Engineer: An exposed phenylalanine on a short helix marks this site on our target, an SMP-30/Gluconolactonase/LRE-like region domain-containing protein from Pseudomonadota.

The target sequence is: MKVENVLNADNYLGETPVWSPSEQTLLWVNCEQPAELIRWHPASGKVDRWPMPKRIGGFVLAGNGKALVVLSDGVYDFDLTSAELTLRAASPLDPIIPLHECVTDRQGRLWVGGFDHNFFTDRGSSQAIYFRLDGDKLTPVIEGITVANGLAFSPDGRTIYAGDSPRRRVDQWDLDPADGSVSNRRPFVTFADDDPGHIDGATVDAEGGYWIAAVGAAEVRRYTPDGKLDRTIELPFSNPTKPAFGGPDMKTLYITSTRMAINVDHPGYGANGPLYACSPGETGVADTLYSES

The starting minibinder, 88 residues long, is: MEWTEEFKEEVDELALKLYKYARDEIEELVEKDPTNEEAFELFDELTEIFREAMKEKGVPEEIAEMYEEYFIDTIKFIYMTSVVAHDR

Modelled complex:
């Protein structure tokens, strides 16, 4: 299986790749330097870019040319046509704990996790939260987080996966589709202490396989729904940030990368920054559009 | 200096050496169980070393500022991961 550079995106920290089946486009963010939302049209090669006024941790599509974008201080409605940005929900957290990754569940609810920069002033601080967006309010759901990563939802919408990078683990909860409540927290995946990889972004395939970037290890890893590693994709670049399925048949795995100097001794270190893709054989699940209901 | 692809490669090589130096210094400090103040003092020292190296190399100011921001992000990441491993 070939993993190929498909776009020299010149991103410092590429994140949150999302395929739009209706447009046949891939969207992602460069979180900072500069902060922007990017849309790539594979058929034409066209690239659209929207600068953001603050660090952007992620986004979700809402249909009809609309998106929600997650900036460090809040969730914003964003019109892809006009570039109008309107605050929907301010973060209730201190600014030293910016909002970070986000994804919709299968019922269209937005979930957003934070990044606790207090860690650098108070060792072991874990004051970040995974929130659910309820209308114009961020409801705290999973607390005690340092760096939110690995957030994903099972295809049937009944399991939430949520991780914490410094803890080197992803946990799972039962998710009630009716109201978005969570229960029955239990371990799912742990990266071993001697693993050069760190937990980053994740997605799922149609069989319920959980795919996660191991940034620094030059790998994307697949776990079965019962938490067993059953696939490893070796990458020609060391610092993958998040995989996402796309393409006309949902069988292309797109992988964003970061130029951060993580594991600089890895021979693939110099190949970070581009958008990469491969065809692993599995079929993805399209991201659910954000829905207020 | 003119920002050519060849000069960029030279600057990237220098930055890589400085990242490796910073990693070694941070890992050594963490083994001594530092206070937060001691860690911040090291971050400031490493950043100044990096900044002076970019200036001495002749990196244009705007580009040097970008490399410095990458460096600061990186040493924070190294510190966080080193502390977690040490405190385990």
């Amino acid at each position: 299986m070939k993993v190929e550079n498909v776009l020299n995106a010149d991103n410092y920290l590429g994140e949150t790749p999302v395929w739009s089946p209706s447009e046949q486009t891939l969207l992602w963010v460069n979180c900072e330097q500069p902060a922007e939302l990017i849309r790539w049209h594979p058929a034409s090669g066209k690239v659209d870019r929207w600068p953001m006024p603050k660090r952007i941790g992620g986004f979700v599509l809402a249909g009809n040319g609309k998106a929600l974008v997650v900036l460090s201080d809040g969730v914003y409605d964003f019109d892809l046509t006009s570039a109008e940005l309107t605050l929907r929900a301010a973060s209730p957290l201190d600014p030293i704990i910016p909002l970070h990754e986000c994804v919709t569940d299968r019922q269209g609810r937005l979930w957003v996790g934070g990044f606790d920069h207090n860690f650098f002033t108070d060792r072991g601080s874990s004051q970040a939260i995974y929130f659910r967006l309820d209308g114009d309010k961020l409801t705290p759901v999973i607390e005690g987080i340092t760096v939110a990563n690995g957030l994903a939802f099972s295809p049937d919408g009944r399991t939430i996966y949520a991780g914490d990078s410094p803890r080197r683990r992803v946990d799972q909860w039962d998710l009630d589709p009716a109201d978005g409540s969570v229960s029955n927290r239990r371990p799912f995946v742990t990266f071993a202490d001697d693993d050069p990889g760190h937990i980053d972004g994740a997605t799922v395939d149609a069989e319920g396989g959980y795919w996660i970037a191991a940034v620094g290890a030059a790998e994307v890893r697949r776990y079965t729904p019962d938490g067993k590693l059953d696939r490893t994709i070796e990458l020609p670049f060391s610092n993958p940030t998040k995989p996402a399925f796309g393409g006309p048949d949902m069988k292309t795995l797109y992988i964003t990368s970061t130029r951060m100097a993580i594991n600089v001794d890895h021979p693939g270190y110099g190949a970070n920054g581009p958008l990469y893709a491969c065809s692993p054989g599995e079929t993805g699940v399209a991201d659910t559009l954000y829905s207020e209901s | 200096m003119e920002w050519t692809e060849e000069f960029k490669e030279e600057v990237d090589e220098l930055a890589l050496k400085l990242y490796k130096y910073a990693r070694d210094e941070i890992e050594e400090l963490v083994e001594k169980d530092p206070t937060n103040e001691e860690a911040f003092e090291l971050f400031d020292e490493l950043t100044e070393i990096f900044r002076e190296a970019m200036k001495e190399k002749g990196v244009p100011e705007e580009i040097a500022e970008m490399y410095e921001e990458y460096f600061i992000d990186t040493i924070k990441f190294i510190y966080m991961t080193s502390v977690v491993a040490h405190d385990r």

Analyst: Every structure here, and every verdict on whether a mutation helps, hurts or leaves binding alone, comes from computation rather than measurement.

Engineer: What does F77G do to the interaction with the target?

Analyst: It is predicted to loosen it greatly. F77, on the binder's third helix, rests against the target's H198, M260 and I262. With glycine, the binder cannot be placed reliably, probably because that patch is left uncovered and the helix is less stable.

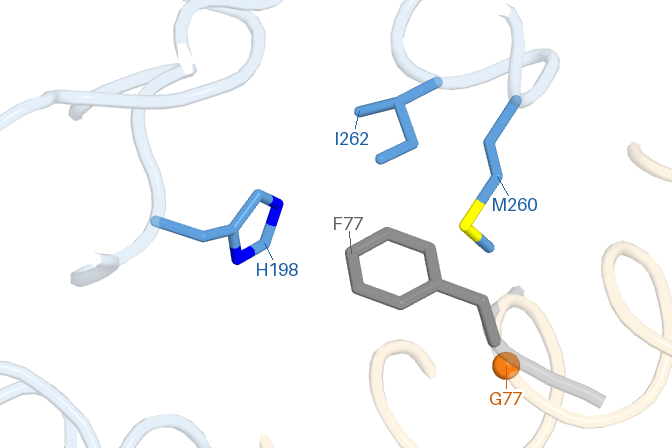
F77G laid onto the starting pose, with the old side chain gray, the new residue orange and target H198, M260 and I262 blue. Throughout, dashed lines are the polar contacts of just the one model drawn; the text goes by what most predictions agree on, which may be fewer bonds.

Engineer: Does D33Y+F77L push affinity up or down?

Analyst: Far down, in the prediction, and no dependable pose emerges. Tyrosine cannot make the salt bridge from the binder's loop residue D33 to target R123, and leucine offers less surface than the F77 ring. Either mutation could be responsible.

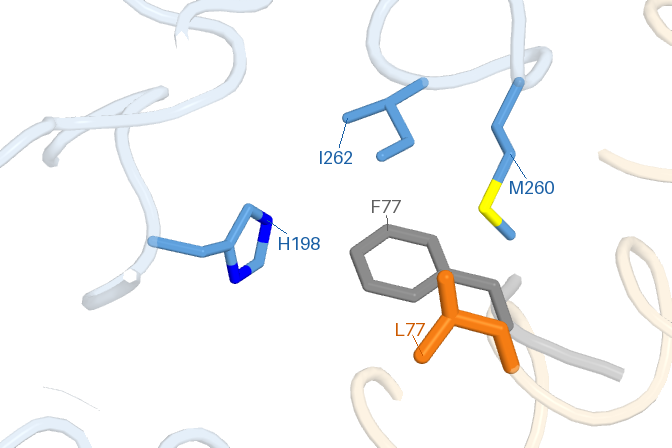
F77L beside target H198, M260 and I262.

Engineer: Does Y19L leave the target bound more firmly than the start does?

Analyst: No, the expected hold is much weaker. Y19, on the binder's first helix, lies against target A261, and with leucine the binding arrangement becomes uncertain. A shorter, branched side chain may fail to reach that loop.

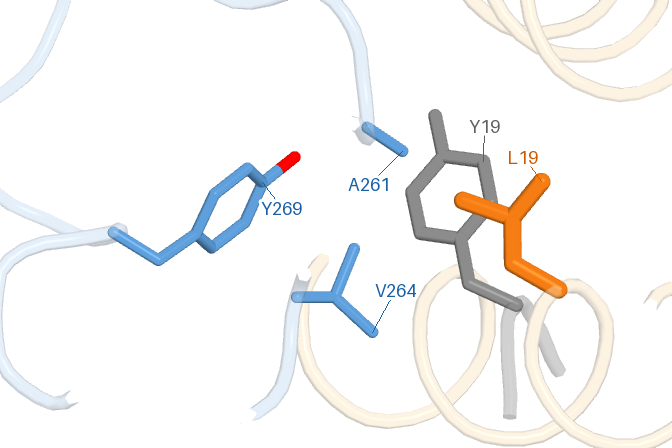
Y19L near target A261, V264 and Y269.

Engineer: Say what Y70W+F77Y does to the interaction.

Analyst: It loosens the modelled interaction. On the binder's third helix, W70 still touches target Y12 and Q33, but hydrogen bonds to Q33 instead of R259. Binder Y77 keeps target M260 and I262 but loses H198, perhaps because its hydroxyl fits poorly. The effects cannot be separated, and the start remains the current lead.

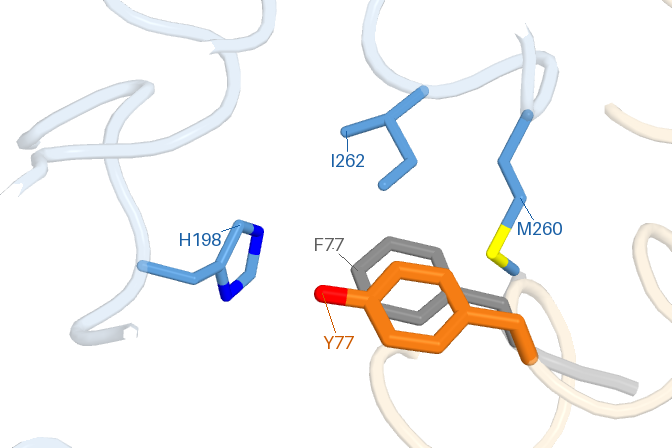
F77Y with target H198, M260 and I262.

Engineer: Which way does F43L+K76M move affinity?

Analyst: Up, by prediction, making this variant the current lead. F43, on the binder's second helix, has no lasting target contact, whereas L43 reaches F120, the target's exposed phenylalanine. On the third helix, M76 keeps lysine's contact with F120 and adds target H117. Better nonpolar packing around that ring is plausible, though this variant alone cannot credit either mutation.

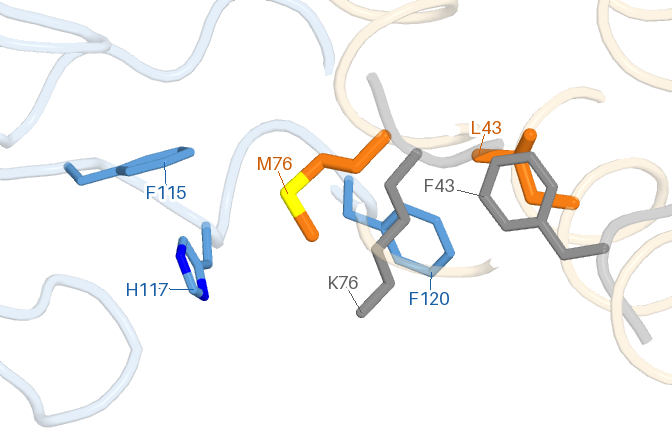
F43L+K76M around target F115, H117 and F120.

Engineer: With those carried forward, does Y19W+R88K hold the target more firmly?

Analyst: No, far less firmly, as modelled. Binder W19 loses tyrosine's contact with target A261. At the binder's end, R88 lies against target R168 and forms a salt bridge with D193, while K88 keeps no steady contact. Preserving aromatic character and charge is apparently insufficient, though the blame cannot be divided.

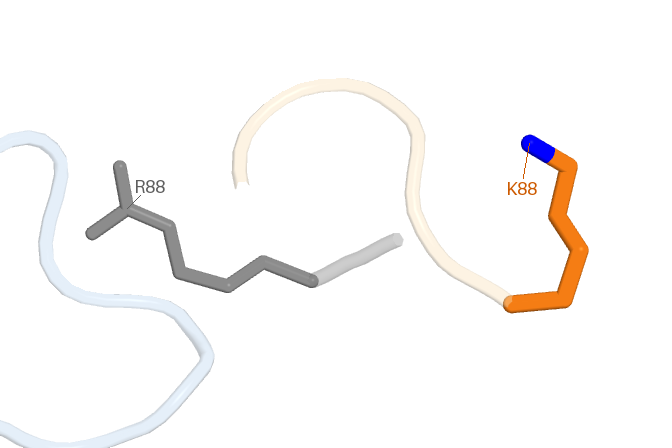
R88K, with the earlier binder laid onto the new pose and no target residue drawn.

Engineer: How does Y70N affect the interaction?

Analyst: The computed interaction loosens. Binder N70 still touches target Y12, but replaces tyrosine's packing against Q33 with a hydrogen bond. Binder E69 also loses its own bond to Q33. Asparagine may be too short to cover this surface.

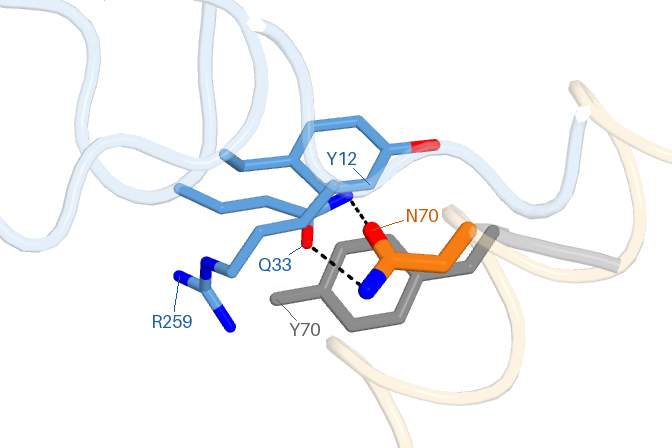
Y70N beside target Y12, Q33 and R259.

Engineer: Is affinity higher or lower with F77T?

Analyst: Much lower, by prediction, with no reliable placement of the binder. Threonine is small, polar and poorly suited to helices, so it probably cannot replace a ring spanning target H198, M260 and I262.

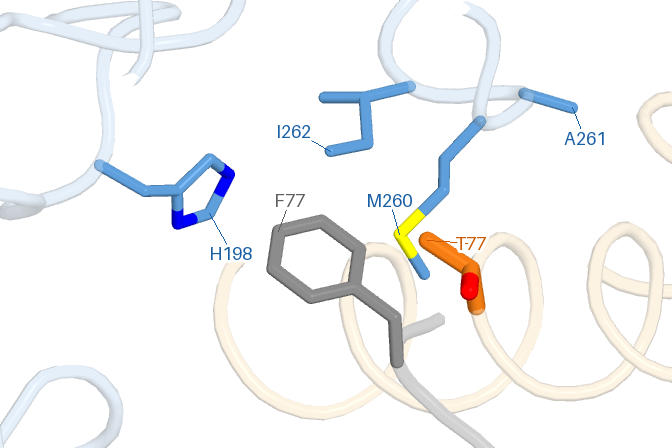
F77T near target H198, M260, A261 and I262.

Engineer: Does V83E give a firmer hold than the current lead?

Analyst: No, a weaker one is expected. V83, on the binder's third helix, nestles against target F119 and R123. Glutamate finds no steady partner, despite that arginine's positive charge, and binder V84 loses target P166 and R167. This spot seems to prefer a nonpolar group.

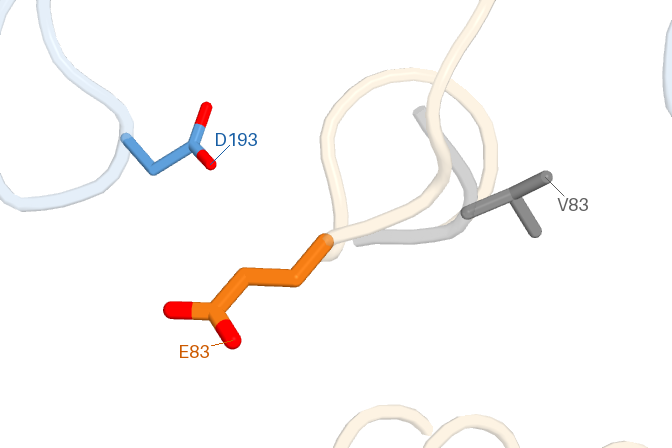
V83E and target D193, with the earlier binder laid onto the new pose.

Engineer: What does the reversal M76K do?

Analyst: Nothing notable; the predicted interaction holds. Lysine gives up target H117 but still lies against F120, presumably through its hydrocarbon stem. Since binder L43 is still present, this suggests F43L supplies most of the earlier gain. The current lead keeps M76.

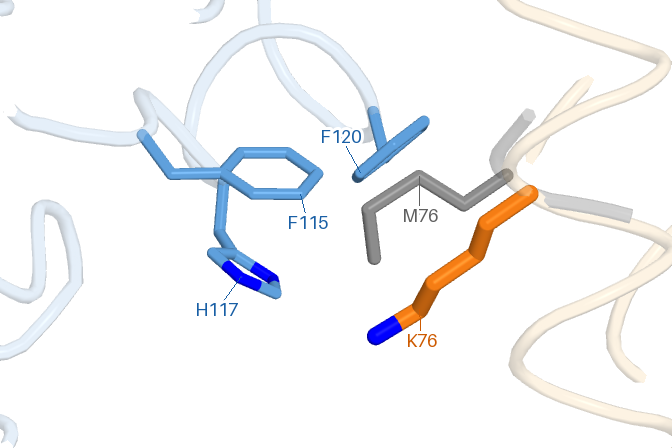
M76K beside target F115, H117 and F120.

Engineer: Does N36E send affinity up or down?

Analyst: Sharply down, as computed. In the current lead, N36 on the second helix touches target D122 and hydrogen bonds to the backbone of R123. Glutamate keeps that bond but brings a negative charge close to D122, so repulsion is the likely cost.

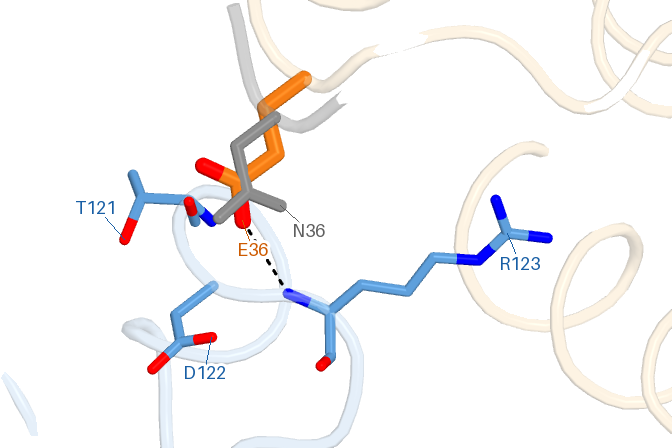
N36E with target T121, D122 and R123.

Engineer: And is the target held more firmly with N36G?

Analyst: No, the modelled hold is far weaker. Glycine only grazes target T121, losing the D122 contact and the bond to R123. Avoiding negative charge is therefore not enough; the position seems to need a side chain that engages this loop.

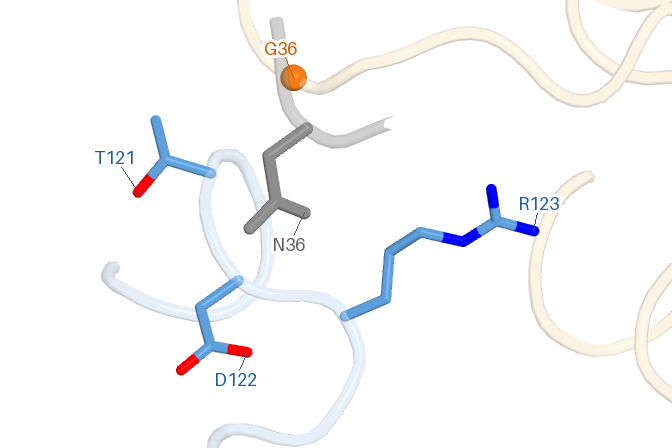
N36G with target T121, D122 and R123.

Engineer: Tell me what M76L does to the interaction.

Analyst: It loosens it, according to the prediction. Leucine retains target F120 and loses H117, but so does lysine without penalty, so those contacts don't explain the difference. An unbranched, flexible chain may simply fit better.

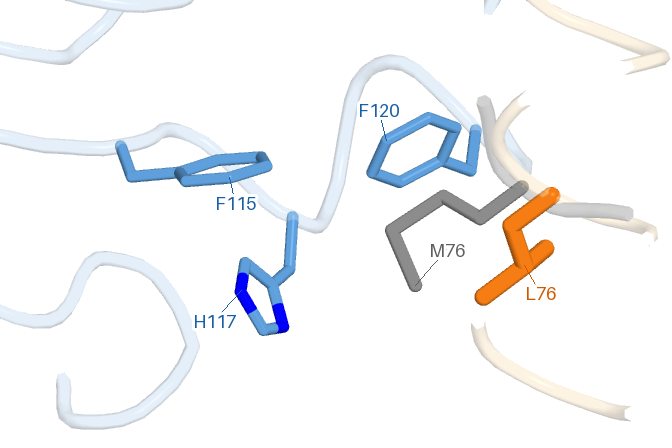
M76L near target F115, H117 and F120.

Engineer: Does V84F raise or lower affinity?

Analyst: It raises predicted affinity, and this variant becomes the current lead. Near the end of the binder's third helix, F84 keeps valine's contacts with target F119, P166 and R167 and extends to T146. The ring probably fills space that valine leaves open. Binder R88 also gains packing against target D193.

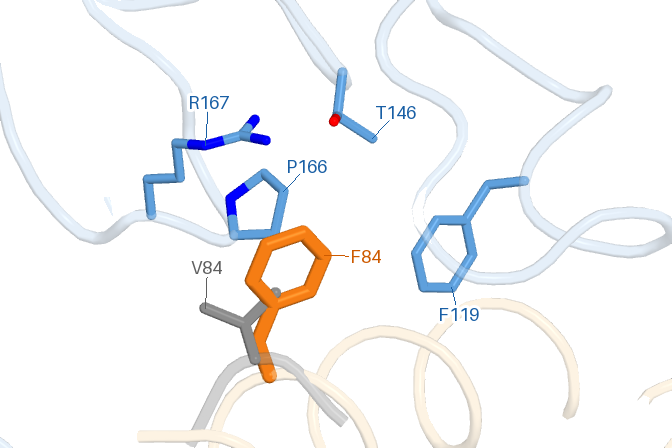
V84F among target F119, T146, P166 and R167.

Engineer: Does Y70R leave the target bound more firmly than that lead does?

Analyst: Yes, more firmly in the prediction, so it is kept. Binder R70 preserves the packing against target Y12 and Q33 and adds a hydrogen bond to Q33, as does the backbone of binder M66. Asparagine and tryptophan also bond to Q33, so that bond alone is no explanation. Arginine's long, flexible chain may combine bonding and packing well enough to offset the nearby positive charge of target R259.

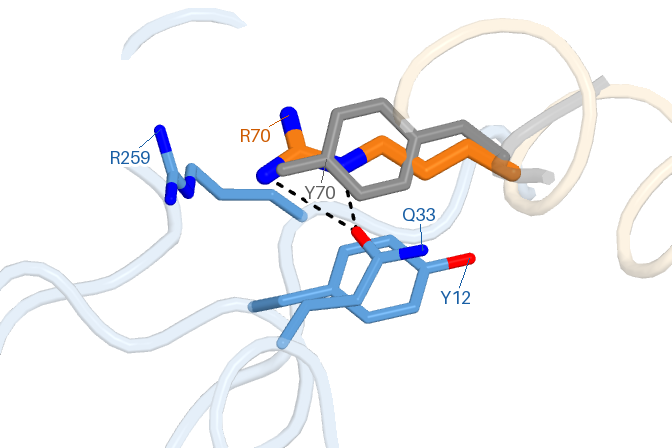
Y70R beside target Y12, Q33 and R259.

Engineer: Which design comes out best overall?

Analyst: The one carrying F43L+Y70R+K76M+V84F. It is predicted to bind far better than the start, with a confidently modelled interface.

Its sequence is: MEWTEEFKEEVDELALKLYKYARDEIEELVEKDPTNEEAFELLDELTEIFREAMKEKGVPEEIAEMYEERFIDTIMFIYMTSVFAHDR

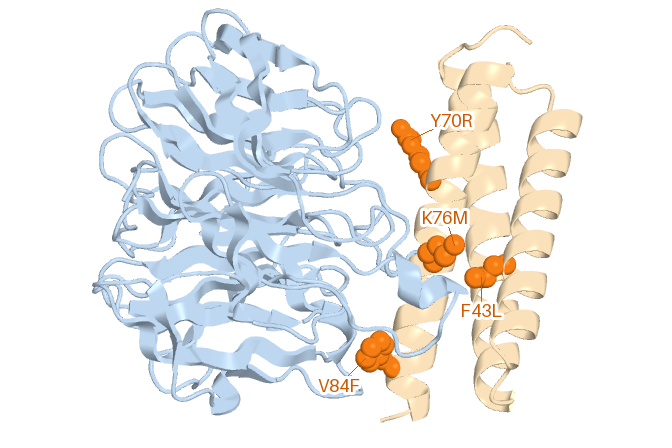
The whole final complex, with the target pale blue, the binder pale orange and side chains that differ from the start as orange spheres.

Engineer: So what does this target want from a binder?

Analyst: The predictions favor a largely nonpolar face on the binder's third helix. That means phenylalanine at 77 against target H198, M260 and I262, valine at 83 against F119, and phenylalanine at 84 reaching T146 and P166. Binder position 70 does best with arginine, which packs and hydrogen bonds at target Q33.

Near target F120, they favor unbranched methionine or lysine at binder position 76 and leucine at 43, although that leucine's direct contact does not persist in the final model. Binder N36 supplies a neutral hydrogen bond partner for the target's backbone. Binder Y19 is worth keeping against target A261, as are the D33 and R88 salt bridges to target R123 and D193, though those charged residues are only changed alongside other mutations.

In the binder, the predictions argue against shrinking 77, leucine at 19 or 76, asparagine at 70, glycine at 36, and negative charge at 36 or 83.